# Side-chain swaps in a minibinder against a Parabacteroides RelE/ParE toxin

The target was a type II toxin-antitoxin system RelE/ParE family toxin from Parabacteroides.

Target sequence: MYTVHWEIEALTIMKQIFDWYFVEMGSKAANKFRNGIIKAVNTLEVCPTIGKIEPLLVHRSKCYRSFAEHSNHKIIYFVENDIVHIVYIWDNRQSLSKMNILVK

Starting binder: MNVERNLEYPRRRVREARRRARGDGESVRYYAEVVAEEAAKILILAALYPDDVPDAEELKERMRRVAREIARLA

The two are predicted to dock like this:
Amino acid sequence: MYTVHWEIEALTIMKQIFDWYFVEMGSKAANKFRNGIIKAVNTLEVCPTIGKIEPLLVHRSKCYRSFAEHSNHKIIYFVENDIVHIVYIWDNRQSLSKMNILVK
Amino acid sequence: MNVERNLEYPRRRVREARRRARGDGESVRYYAEVVAEEAAKILILAALYPDDVPDAEELKERMRRVAREIARLA
């Protein structure tokens, strides 16, 4: 089982999305989003290779992968030294051209 | 989700940065930056998982202790 490390940007974005759902759609929708991310992270702890290598980030020094179970969002992450580093929560409705700008 | 496991790496980072702090400006600034980042993560995790994060008073006391240490090293 891998250790999970949330980078600050990923946690910040997760909080922003949670708050957006809470304000716009109520606590049930916000909790559904949060629980979906929890489930995805639990999957990555066991099988971090389940996510595909992210083609828009292949030039980076880290091997970025993405994974989504059943949501409008996917987790952007990389694995290093038996740690799953969660770097971003990507909204699949965003333009893919911005991925290299938003994922640092 | 196990919040304690999610804090394991942040705690390691803080310990390593503290060991490297020597009273020179660069190492003290790095230690301060690491602590600030890890504290922010803890606060965000507390907002997202209110039942699973350490007591707010414990967090405050830890931040006071680190602030005093940074001031002493600077």

No experiments stand behind the structures or binding outcomes here; all are predictions.

## Round 1: E8->D

Predicted binding was essentially unchanged by E8->D, in the binder's first helix. The glutamate had only grazed target T3, and the shorter aspartate made no lasting contact, so there was probably little to lose here. The starting sequence remained the working design.

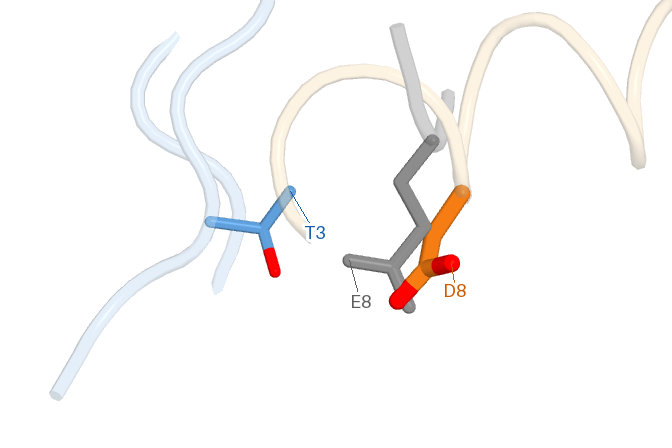
E8->D beside target T3, with the old side chain gray, the new one orange and target residues blue. Throughout, dashed lines are the polar contacts of just the one model drawn; only those that persist from model to model count as bonds in the text.

## Round 2: K41->R and L48->W

Together, K41->R and L48->W were predicted to be harmful. Both sat in the binder's second helix. K41 had hydrogen-bonded to target H5 and the W6 backbone while lying along E7, I8 and L11. L48 had nestled against target M14, K15 and F18, with a backbone hydrogen bond to R34. The variant could not be placed reliably. Larger side chains may have crowded these sites, but the blame could not be divided.

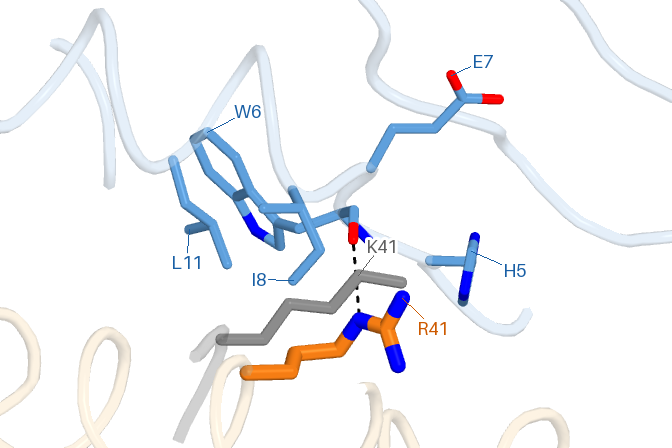
K41->R with target H5, W6, E7, I8 and L11.

## Round 3: I44->F

I44->F made the binder less likely to bind, by the model. The isoleucine, in the second helix, had rested on target L11 and K15. Phenylalanine kept the hydrophobic character, yet no dependable binding arrangement emerged. Its broad, rigid ring may have been too bulky there.

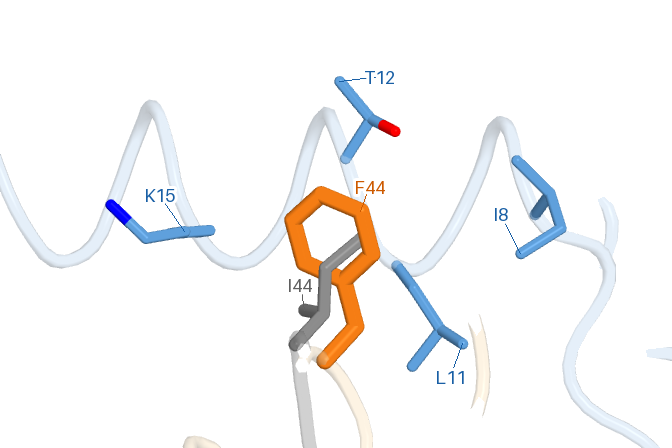
I44->F with target I8, L11, T12 and K15.

## Round 4: L48->D

A large predicted loss followed L48->D. Leucine had covered a greasy patch formed by target M14, F18 and the hydrocarbon part of K15, and with aspartate the docking became uncertain. Burying a carboxylate there would probably cost more in lost hydration than nearby positive charges could repay.

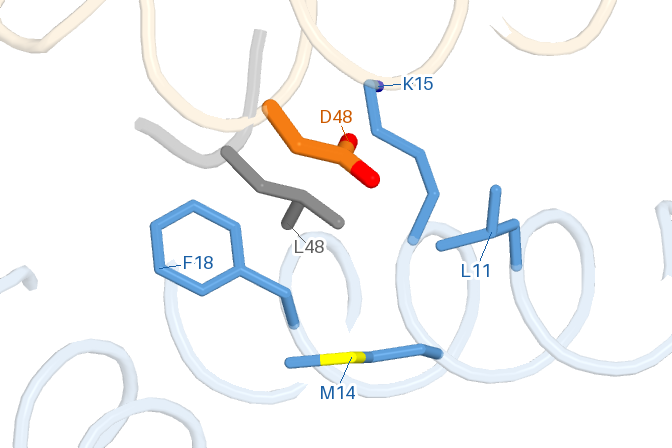
L48->D laid onto the earlier design's pose, with target L11, M14, K15 and F18.

## Round 5: Y9->H and L48->K

Predicted binding was sharply reduced with Y9->H and L48->K. Y9, in the binder's first helix, had leaned on target H5, I83 and H85. Histidine offered a smaller, more polar ring, while lysine brought charge to the patch around target M14 and F18. Either could explain the lack of a settled complex.

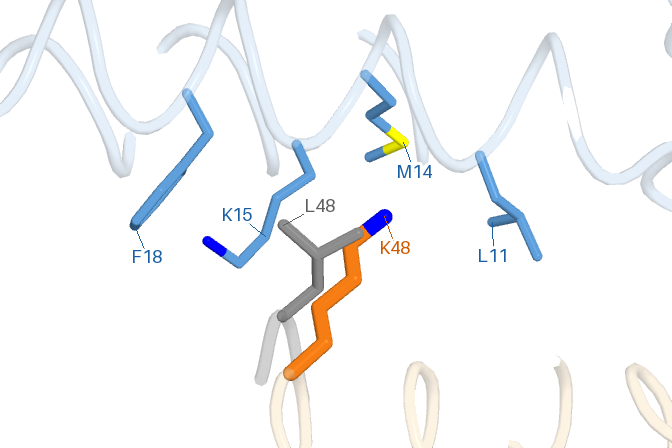
L48->K laid onto the earlier design's pose, with target L11, M14, K15 and F18.

## Round 6: K41->E and I44->D

The pair K41->E and I44->D was predicted to be very harmful. It put acids in place of two binder residues that had shared target L11, and the model found no convincing fit. Lost hydrophobic cover and repulsion from target E7 were both plausible causes.

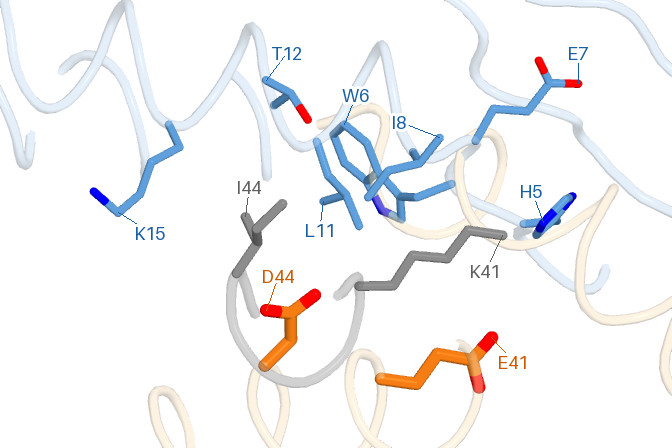
K41->E and I44->D laid onto the earlier design's pose, with target H5, W6, E7, I8, L11, T12 and K15.

## Round 7: K41->E

On its own, K41->E gave a predicted loss, though a smaller one than with I44->D alongside. The binder's position was again uncertain. Glutamate cannot replace lysine as a hydrogen-bond donor to a backbone carbonyl such as that of target W6, and it has less hydrocarbon to lay against I8 and L11.

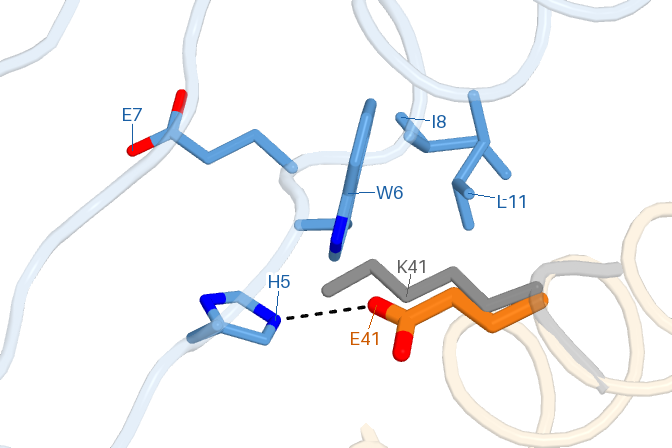
K41->E with target H5, W6, E7, I8 and L11.

## Round 8: Y9->K

With Y9->K, binding became less likely, by the model. No trustworthy complex was obtained, so the lysine's contacts were unknown. A flexible, charged chain was probably a poor substitute for the flat ring that had met target H5, I83 and H85.

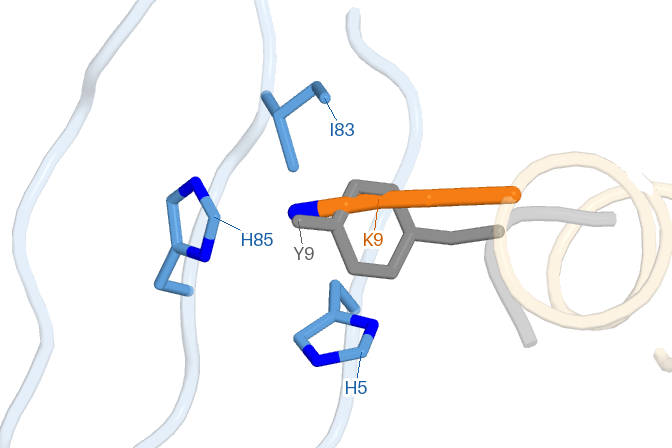
Y9->K with target H5, I83 and H85.

## Round 9: N6->R and E37->Y

N6->R with E37->Y reduced predicted binding. In the binder's first helix, N6 had hydrogen-bonded to target W6; in the second, E37 had touched target I8. Both replacements were bulkier, but without a reliable structure neither could be singled out. The working design was still the starting sequence.

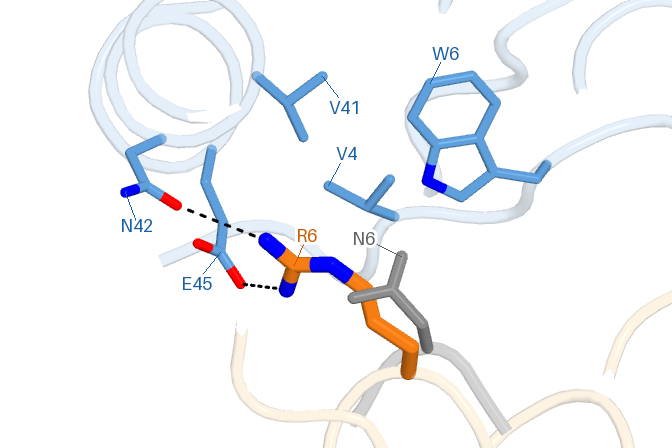
N6->R with target V4, W6, V41, N42 and E45.

## Round 10: N6->F

N6->F was predicted to be helpful and entered the working design. The hydrogen bond to target W6 gave way to a ring pressed against target W6, L11 and I38. Burying this nonpolar surface was probably worth more than the polar link. Elsewhere, binder Y9 reached target T3 and I44 reached I8, while binder E37, L45 and Y49 let go of target I8, L11 and I38, respectively.

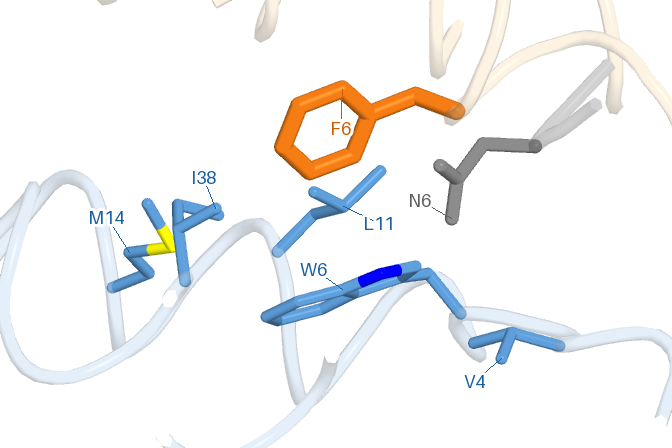
N6->F with target V4, W6, L11, M14 and I38.

## Round 11: K41->R

Made on the F6 design, K41->R brought a predicted loss and was not kept. Arginine preserved the hydrogen bonds to target H5 and the W6 backbone, and still lay against I8 and L11, but no longer touched E7. Binder P10 picked up target H5 as Y9 left T3. These small shifts did not clearly explain the result, but positive charge alone seemed insufficient.

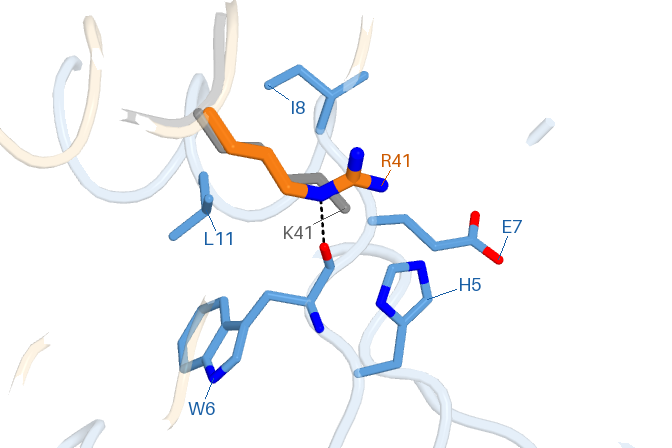
K41->R with target H5, W6, E7, I8 and L11.

## Round 12: A47->D

Predicted binding improved with A47->D, and the swap was carried forward. Like alanine, the aspartate sat against target K15, late in the binder's second helix. An acid beside that lysine may have added attraction, although no salt bridge appeared. The first helix also shifted its contacts: binder R5 met target E45, and F6 exchanged target L11 for V4 and V41. Binder Y9 lost target T3 and I44 lost I8, so the benefit may not have been purely local.

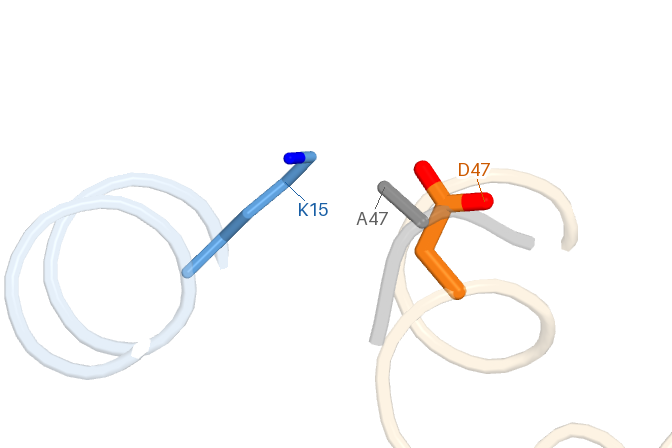
A47->D beside target K15.

## Round 13: Y49->L

Y49->L left the binder far less likely to bind, by the model. From the loop after the second helix, tyrosine had spanned target M14, R34 and I38, whereas leucine merely brushed R34. Binder F6 also lost target I38, and binder R5 moved from target N42 and E45 to the backbone of target M1 and Y2. Leucine apparently lacked the reach and flat face this site needed.

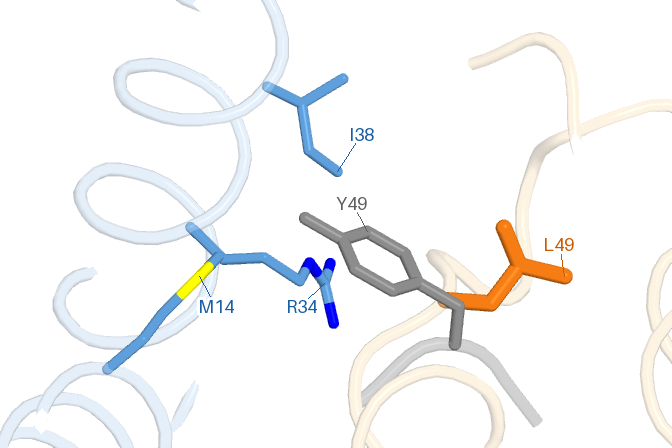
Y49->L with target M14, R34 and I38.

## Round 14: R18->L and Y49->F

R18->L and Y49->F together produced a predicted gain, and both joined the working design. Phenylalanine stayed against target R34 and I38, though not M14, suggesting that the ring mattered more than the hydroxyl. Position 18, in the binder's first helix, had no steady hold on the target before or after. Binder E37 regained target I8, while Y9 lost I83 and K41 lost its hydrogen bond to H5. The contacts offered no clear reason for the gain, and neither swap could be credited alone.

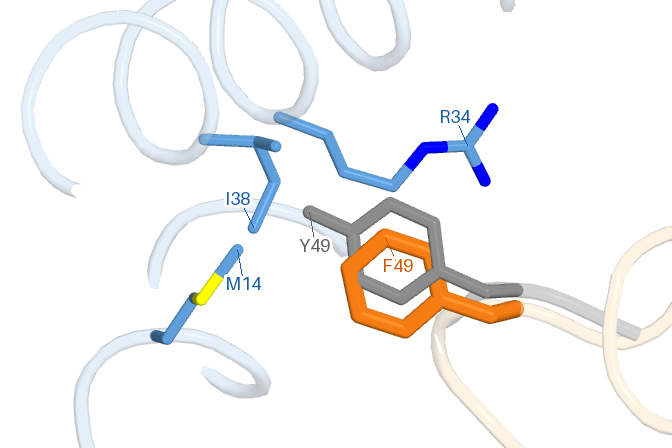
Y49->F with target M14, R34 and I38.

## Round 15: I44->L

I44->L was predicted to be harmless, with no clear benefit. Isoleucine by now touched only target L11; leucine kept that contact and added K15. Similar size and hydrophobicity probably made them interchangeable. The working design retained I44.

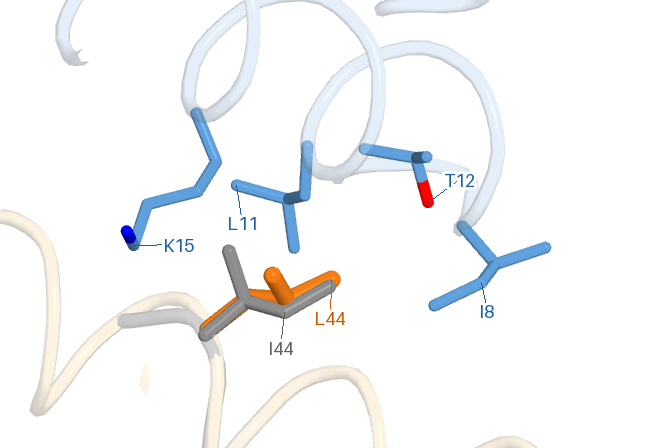
I44->L with target I8, L11, T12 and K15.

## Round 16: K41->E and L48->I

Combining K41->E with L48->I caused a large predicted loss. Glutamate touched only target L11, giving up E7, I8 and the hydrogen bond to the W6 backbone. Isoleucine kept target M14, K15 and the backbone bond to R34, and now leaned on R34 too, but missed F18. New contacts from binder E8 and Y9 did not compensate. Round 7 made K41->E a likely contributor, while the effect of L48->I alone remained unknown.

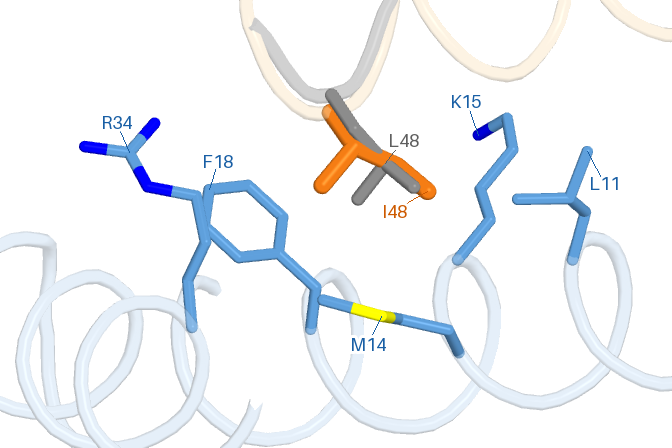
L48->I with target L11, M14, K15, F18 and R34.

## The best design and what the target wants

The best design came from round 14 and carried N6->F, R18->L, A47->D and Y49->F. Its predicted binding was far better than the starting binder's, and its interface was modelled with confidence.

Final binder: MNVERFLEYPRRRVREALRRARGDGESVRYYAEVVAEEAAKILILADLFPDDVPDAEELKERMRRVAREIARLA

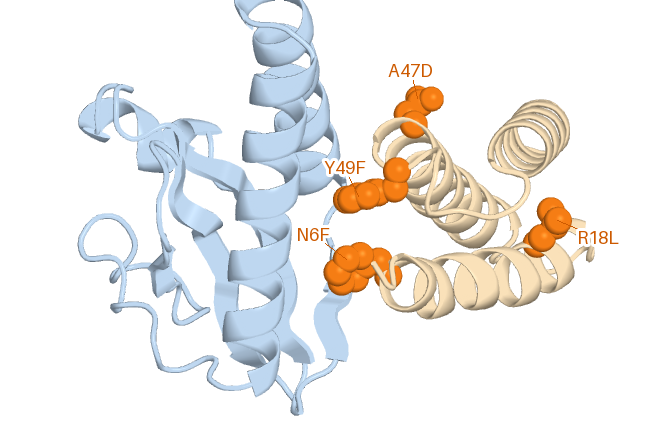
The whole final complex, with the target pale blue, the binder pale orange and side chains that differ from the start as orange spheres.

The predictions favored aromatic rings at three binder positions. Phenylalanine at 6 covered target V4, W6, I38 and V41. A ring at 49 lay against target R34 and I38, and tyrosine at 9 met target H5.

Along the binder's second helix, they favored lysine at 41, hydrogen-bonded to the target W6 backbone and stretched along E7, I8 and L11. Position 44 suited isoleucine or leucine, which shared target L11 with binder L45. Leucine at 48 covered target M14, K15 and F18. Charge seemed useful around this hydrophobic core, with binder D47 beside target K15 and binder R5 linked to target N42 and E45, though R5 itself was never varied.

The single swaps to avoid, by the model, were glutamate or arginine at 41, phenylalanine at 44, aspartate at 48, lysine at 9 and leucine at 49. Aspartate at 44 and tryptophan, lysine or isoleucine at 48 were also suspect, but appeared only in paired swaps.